The site on this target, a DUF424 family protein from Candidatus Lokiarchaeota archaeon, mixes greasy side chains with lysines and small polar residues, mostly on strands and loops. A binder has to cover that nonpolar surface while compensating any polar group it pulls out of water.

Target sequence: MKVYIKLHNKPSGQVIAVCDADLLGKVIKTKKLSINVSTGFYKGELISIEEAINILKNASNFNIIGSNIIAAVVRNKIIPDTAILKINNIPLAMKFII

Starting antibody Fv: VH: EVQLVESGGGLVQPGGSLRLSCAASGYTFSDYVINWVRQAPGKGLEWVGDINTKTGKTNYNQNFKDRFTISRDKSKNTAYLQMNSLRAEDTAVYYCARTPKELFPGRMTYYWGQGTLVTVSS VL: DIQMTQSPSSLSASVGDRVTITCRASESDSIFGGYFRNWFQQKPGKAPKLLIYSGFLLQSGVPSRFSGSGSGTDFTLTISSLQPEDFATYYCHQLSIGSSAFGQGTKVEIK

The two are predicted to dock like this:
């Protein structure tokens, strides 16, 4: 299974964006919230989930979306399962360290 | 039970200095961020800055960066707000508030202290 | 720094009314702040109370008449049927890496 990963380097710190490959470019909506899985933010290298997990293990700040990548980050204890947010049955998580 | 207790408020003359304390209890101090938020009488909430209590890293509202310094003492589970060159517009209730060090959109907590009043007047 | 603009600054309403408060961020819904948008309620002499976090999630113990919605630069707090205990000042808030900002507040008064 493959994911897109893009590294955003900013003065405030690096943010790593990851999405399941099949979600790229989609808009995920509910009555209250809309999430754009935008190519500008998520479209980087196409890599394996294993490679993405190796990168995310050491990441301070990340934004990830999709059932496959989220299951893997929970399984690897990168985030607690109680921190996952589901929008229209699609899981997402962000982690920011202040 | 989580508690945050601000202290050190009082009357101070313009140009003076004052140090506020935020004593924390009921949790592991180094696992959270302490924020300073102020509220002038009849006015809204204004974020002053925060501190990562583990690392000591601070962030400031640009309006206060030159006059206010946030610090902490891990051995006392206490954060501080040092305010220098005080002005009449700094008159406010000063709150400390605890937020998670790791921010997750599906999980958020806020704990606020009771506030301490700072009055800057001649 | 991100600026948060709330409207209205005050309103008068009756018990049972539907109330909507709007907040606009000076920057588009960014990867840092899009999910850390909060609503606080504050009564005189008290510290603020978290009602809504991450735009739409209800804090434990908050009645279901409160709801949040929105995306991009705009988000709202709605009280579907105003109750006597809801007369207070409401603040929108955004927390992101290295910054935090509150709206100026909306005072909800009894008509």
């Amino acid at each position: 299974m493959k994911v897109y990963i893009k590294l955003h380097n900013k003065p405030s710190g690096q943010v790593i964006a990851v999405c399941d490959a099949d979600l790229l470019g989609k808009v995920i909506k509910t009555k209250k919230l809309s999430i754009n899985v935008s190519t500008g933010f998520y479209k980087g290298e196409l890599i394996s989930i294993e490679e993405a997990i190796n990168i995310l293990k050491n990441a301070s700040n990340f934004n990830i979306i999709g059932s496959n990548i989220i299951a893997a980050v929970v399984r690897n204890k990168i985030i607690p399962d109680t921190a996952i947010l589901k929008i229209n049955n699609i899981p997402l998580a962000m982690k920011f360290i202040i | 039970e989580v508690q945050l207790v601000e202290s050190g408020g009082g009357l101070v003359q313009p140009g003076g200095s004052l140090r506020l304390s935020c004593a924390a209890s009921g949790y592991t101090f180094s696992d959270y961020v302490i924020n300073w938020v102020r509220q002038a009488p009849g006015k809204g909430l204004e974020w002053v800055g925060d501190i990562n209590t583990k690392t000591g890293k601070t962030n400031y509202n640009q309006n206060f960066k030159d006059r206010f310094t946030i610090s902490r003492d891990k051995s006392k589970n206490t954060a501080y707000l040092q305010m220098n060159s005080l002005r009449a517009e700094d008159t406010a209730v000063y709150y400390c508030a605890r937020t998670p060090k790791e921010l997750f959109p599906g999980r958020m907590t806020y704990y606020w202290g009771q506030g301490t009043l700072v009055t800057v007047s001649s | 720094d991100i600026q948060m603009t709330q409207s209205p600054s005050s309103l008068s309403a009756s018990v049972g009314d539907r109330v909507t408060i709007t907040c606009r961020a000076s920057e588009s819904d960014s990867i840092f702040g899009g999910y850390f948008r909060n609503w606080f309620q504050q009564k005189p002499g008290k510290a603020p109370k978290l009602l809504i976090y991450s735009g739409f999630l209800l804090q434990s113990g908050v009645p279901s008449r409160f709801s949040g919605s929105g995306s991009g630069t705009d988000f709202t707090l709605t009280i579907s049927s105003l109750q006597p205990e809801d007369f207070a000042t409401y603040y929108c808030h955004q927390l992101s890496i290295g910054s935090s900002a509150f709206g100026q507040g909306t005072k909800v008064e009894i008509k």

All structures and binding effects here are computed, with no experimental measurement behind them. Numbering runs sequentially along each chain. H: and L: mark the binder's heavy and light chains, and unprefixed residues are the target's.

## Design 1: H:N59I

Judged against the running best, still the starting Fv, the H:N59I variant's predicted hold is neither firmer nor looser. In CDR-H2, H:Asn59 only grazes Ile98, and isoleucine makes no lasting contact. The extra hydrophobicity apparently finds nothing to cover, so asparagine stays.

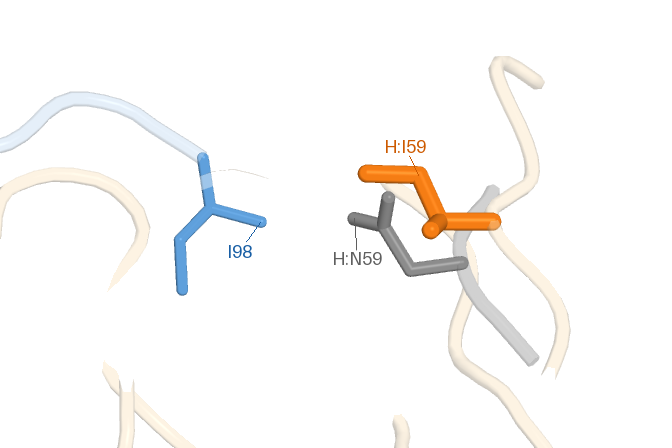
H:N59I near Ile98, with the old side chain gray, the new one orange and target residues blue. Dashes in these pictures mark polar contacts in a single prediction; the text goes by what most predictions agree on, which may be fewer bonds.

## Design 2: H:R107L

Carrying H:R107L, the binder is predicted to bind like the running best. This CDR-H3 arginine brushes Pro80, Thr82 and Ala83, whereas leucine rests against the last two. That closer fit brings no clear benefit and is not kept.

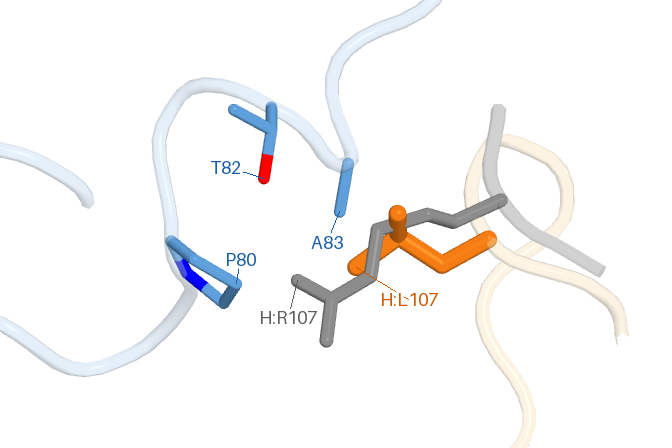
H:R107L with Pro80, Thr82 and Ala83.

## Design 3: H:E102D and H:F104Y

In the model, H:E102D plus H:F104Y seems inconsequential for binding. Both lie in CDR-H3. Aspartate skims Lys95, Phe96 and Ile97 just as glutamate does, while tyrosine keeps phenylalanine's contacts with Pro80, Ala83 and Lys95 but loses Ile79. Both preserve most of the original chemistry, and neither goes forward.

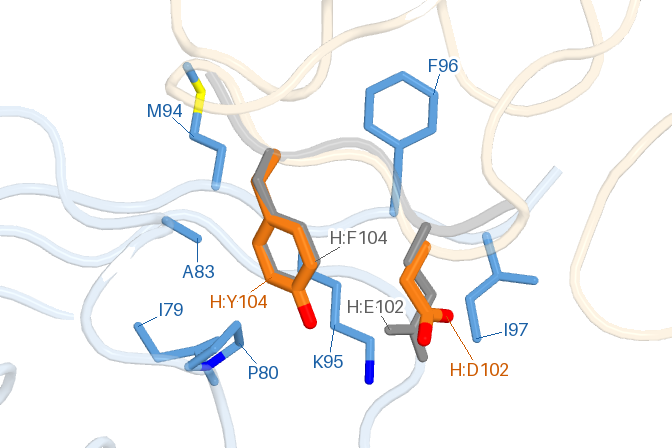
H:E102D and H:F104Y with Ile79, Pro80, Ala83 and Met94 through Ile97.

## Design 4: H:P105I

According to the prediction, H:P105I binds better than the running best. Proline in CDR-H3 lies against Leu85 and Met94. Isoleucine keeps both, reaches Leu92 and Ala93, and forms a backbone-to-backbone hydrogen bond with Met94.

Proline has no amide hydrogen, so replacing it frees a donor that can pair with a strand. That bond and the wider nonpolar contact probably outweigh losses elsewhere, including L:Tyr35 with Leu92. The substitution is carried forward.

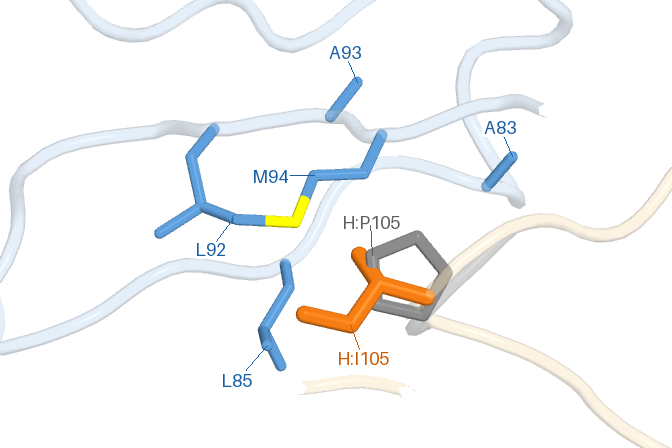
H:P105I with Ala83, Leu85, Leu92, Ala93 and Met94.

## Design 5: L:I97L

With L:I97L in place, the binder plausibly binds the same, as modelled. Isoleucine in CDR-L3 touches Ser12, and leucine extends to Gly13 and Asn61 too. These small or polar neighbors may offer little hydrophobic reward. The running best is unchanged.

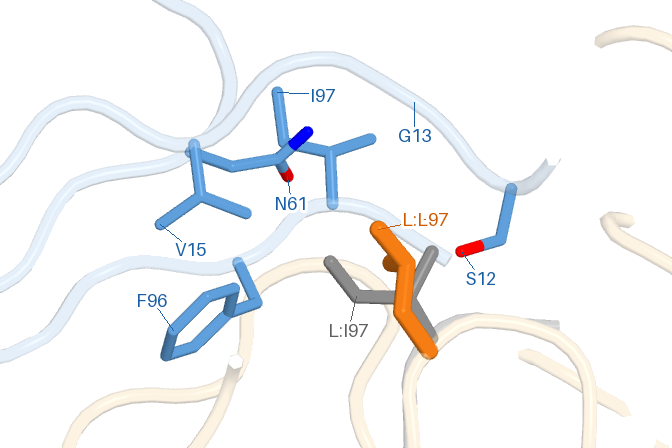
L:I97L with Ser12, Gly13, Val15, Asn61, Phe96 and Ile97.

## Design 6: H:G106A

The H:G106A variant looks like a better binder in the prediction. Glycine hardly reaches Ala83, while alanine's methyl group settles against it. The methyl likely fills a small gap and may also restrain CDR-H3, since alanine permits fewer backbone conformations. This becomes the running best.

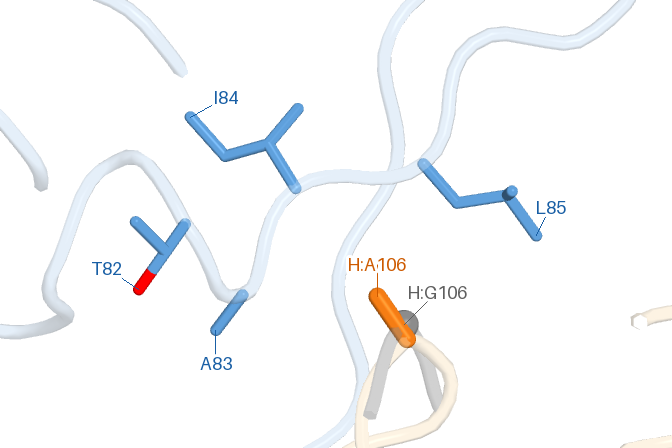
H:G106A with Thr82, Ala83, Ile84 and Leu85.

## Design 7: L:I97V

The L:I97V variant's computed hold is about that of the running best. Isoleucine now touches Ser12 and Phe96, and the shorter valine retains only Ser12. L:Phe36 also loses Met94. The position appears tolerant of modest changes in aliphatic shape, and isoleucine stays.

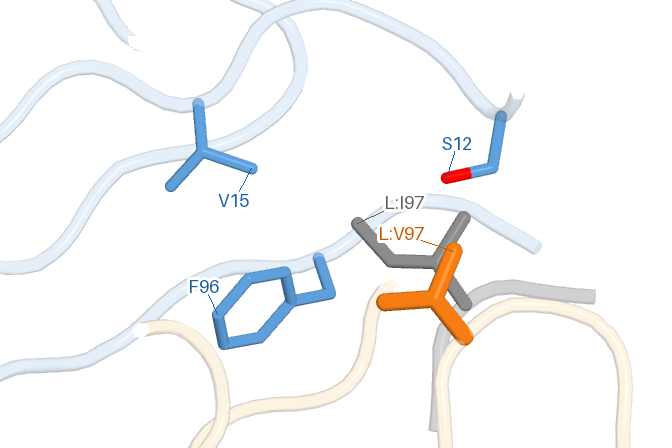
L:I97V with Ser12, Val15 and Phe96.

## Design 8: L:G33E

Carrying L:G33E, the binder is expected to bind better than the running best. This CDR-L1 glycine has no stable contact, and glutamate only just reaches Lys10 and Phe96. The surrounding contacts shift more: L:Phe32 gains Asn61, Phe62 and Asn63, while L:Ile31 leaves Lys10 and Val15, and L:Ser69 leaves Lys32.

The gain may come from reseating the loop and bringing negative charge near Lys10, although no salt bridge appears in this model. Glutamate is kept.

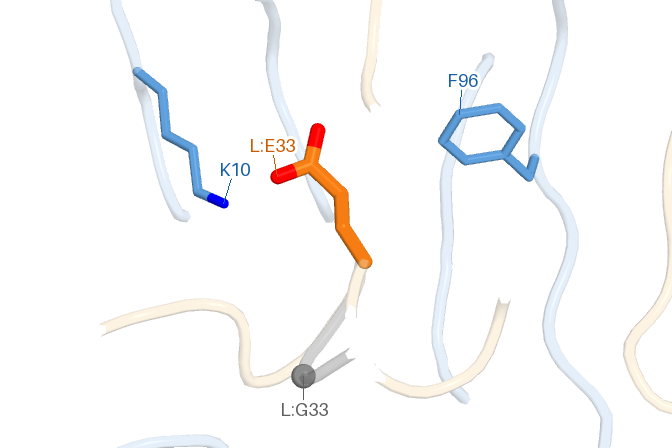
L:G33E with Lys10 and Phe96, the old binder laid onto the new pose.

## Design 9: H:K101N and L:I97L

Together, H:K101N and L:I97L seem favorable to predicted binding. In CDR-H3, asparagine preserves lysine's backbone hydrogen bond with Ile98, and the leucine adds Gly13 to its Ser12 and Phe96 contacts. Elsewhere, H:Asn52 bonds to the Ile98 backbone and L:Phe32 gains Phe41.

Shedding positive charge could suit a site bearing lysines. But H:K101N is never tested alone, and L:I97L was neutral in an earlier background, so the credit belongs to the pair. Both go forward.

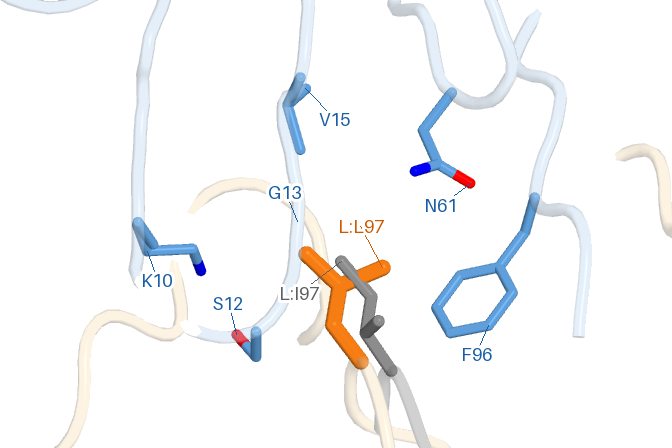
L:I97L with Lys10, Ser12, Gly13, Val15, Asn61 and Phe96.

## Design 10: H:F104Y

According to the prediction, H:F104Y binds no differently from the running best. Either ring lies against Ile79, Pro80, Ala83 and Lys95, and the hydroxyl finds no hydrogen-bond partner on the target. The shared ring presumably does the work, so phenylalanine remains.

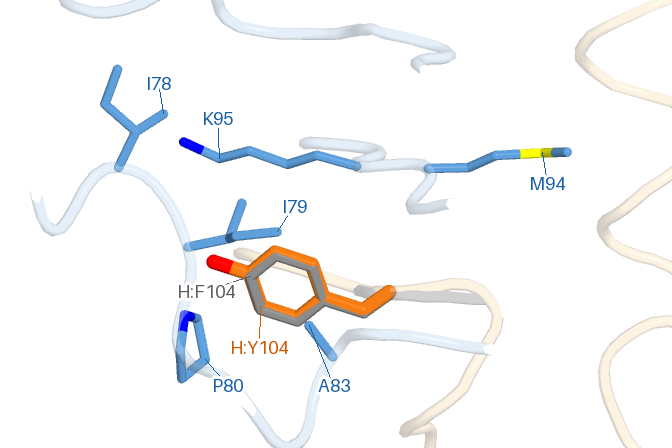
H:F104Y with Ile78, Ile79, Pro80, Ala83, Met94 and Lys95.

## Design 11: H:L103F

With H:L103F in place, the modelled binder plausibly binds worse. Like leucine, phenylalanine at this CDR-H3 position touches Phe96 and Ile98 and bonds to the Phe96 backbone. The contacts do not explain the decline, though a rigid, bulkier ring may fit less comfortably. Leucine is retained.

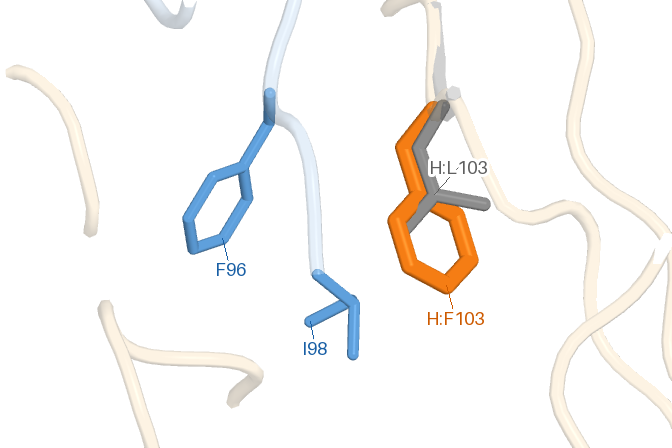
H:L103F with Phe96 and Ile98.

## Design 12: L:D29W and L:E33Q

The variant with L:D29W and L:E33Q looks like a far worse binder in the prediction. In the running best, both CDR-L1 carboxylates now form salt bridges with Lys10. Tryptophan merely leans on that lysine, and glutamine contacts Phe41 instead. L:Phe32 loses Val15, Asn61 and Phe96 while gaining Ile35.

Removing the charge pairing probably unseats the loop, but tryptophan's bulk could contribute, and the two effects cannot be separated. Both acids stay.

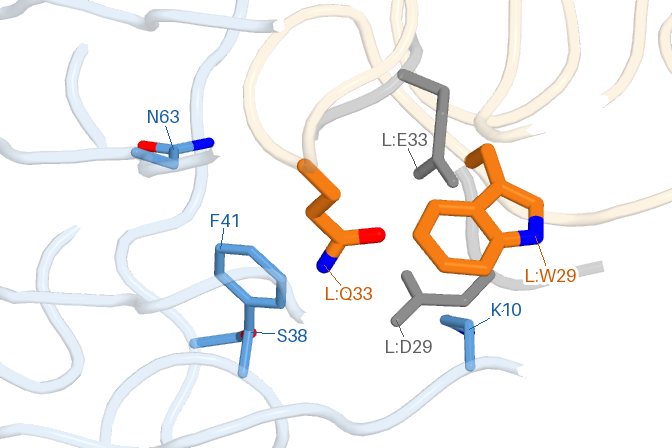
L:D29W and L:E33Q with Lys10, Ser38, Phe41 and Asn63, the old binder laid onto the new pose.

## Design 13: L:G34N

Judged against the running best, the L:G34N variant's predicted hold is much the same. Neither glycine nor asparagine engages the target from this spot in CDR-L1, which may be why the change is tolerated. It is not adopted.

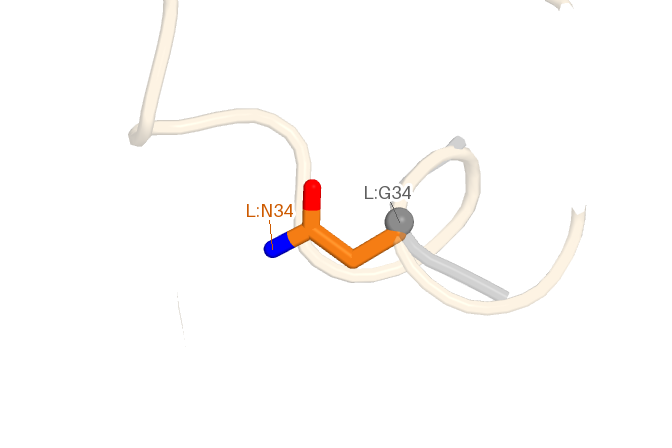
L:G34N, with no target residue close enough to draw.

## Design 14: H:V33A and H:M108I

Carrying H:V33A and H:M108I, the binder is predicted to bind better than the running best. Alanine in CDR-H1 touches Ile98, as valine does. Position 108 in CDR-H3 has no persistent target contact with either side chain, and H:Ile105 loses Leu92.

These contacts do not account for the gain. More room around Ile98 or better internal support for CDR-H3 is conceivable, but neither substitution is isolated. Both are kept.

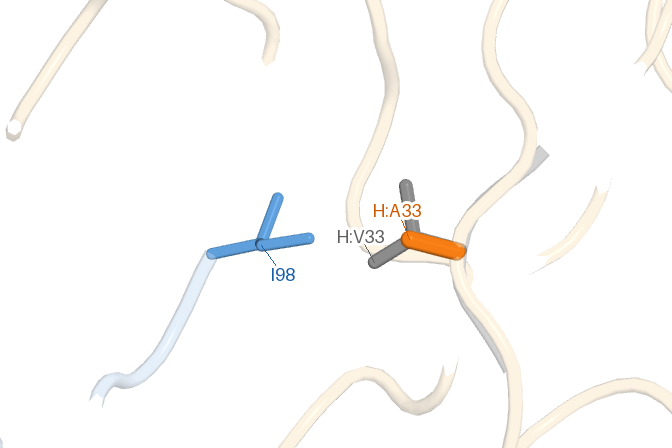
H:V33A with Ile98.

## Design 15: H:N101I and H:E102W

Placed in the running best, H:N101I plus H:E102W seems unfavorable to computed binding. Isoleucine maintains the backbone bond with Ile98. H:Glu102 by now touches Ile97 and forms a salt bridge with Lys95. Tryptophan spreads over Ser60, Lys95, Phe96 and Ile97 but cannot pair with the charge, and the bridge from L:Glu33 to Lys10 also disappears.

Broader contact apparently fails to repay the lost electrostatics, although the isoleucine may share the blame. Neither is adopted.

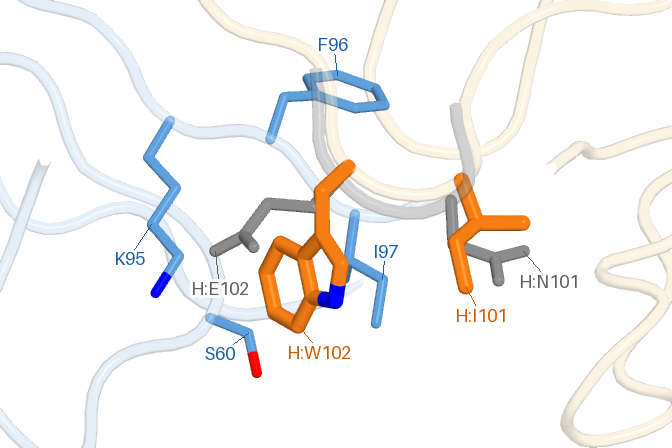
H:N101I and H:E102W with Ser60, Lys95, Phe96 and Ile97.

## What this target wants

The overall best is design 14, which carries H:V33A, H:K101N, H:P105I, H:G106A, H:M108I, L:G33E and L:I97L. It is predicted to bind far better than the starting Fv, with a confidently modelled interface.

Final sequence: VH: EVQLVESGGGLVQPGGSLRLSCAASGYTFSDYAINWVRQAPGKGLEWVGDINTKTGKTNYNQNFKDRFTISRDKSKNTAYLQMNSLRAEDTAVYYCARTPNELFIARITYYWGQGTLVTVSS VL: DIQMTQSPSSLSASVGDRVTITCRASESDSIFEGYFRNWFQQKPGKAPKLLIYSGFLLQSGVPSRFSGSGSGTDFTLTISSLQPEDFATYYCHQLSLGSSAFGQGTKVEIK

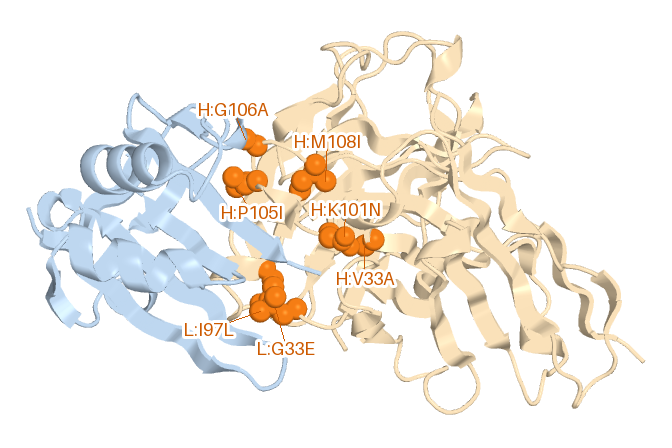
The final complex, with the target pale blue, the binder pale orange and side chains that differ from the start as orange spheres.

The predictions favor a CDR-H3 that runs alongside the target's last strand, with H:Asn101, H:Leu103 and H:Ile105 bonding backbone to backbone with Ile98, Phe96 and Met94. Its side chains should match the space available: leucine at H:103, phenylalanine or tyrosine at H:104 beside Pro80, isoleucine at H:105 over Leu85 and Met94, and alanine at H:106 against Ala83. H:Ala33 and H:Asn52 hold Ile98.

The light chain supplies aromatic cover, with L:Phe32 over Val15, Phe41 and Phe96, L:Tyr35 and L:Phe36 on Met94, and L:Phe56 by Leu33 and Leu85. These are never substituted, so their role rests on modelled contacts alone. An aliphatic residue suits L:97.

The predictions also favor acids facing the lysines, with L:Glu33 and L:Asp29 near Lys10 and H:Glu102 at Lys95. They argue against proline at H:105, phenylalanine at H:103 and, on the evidence of paired substitutions, trading those acids for neutral or bulky residues. Extra hydrophobicity at H:59 or H:107 brings no predicted gain.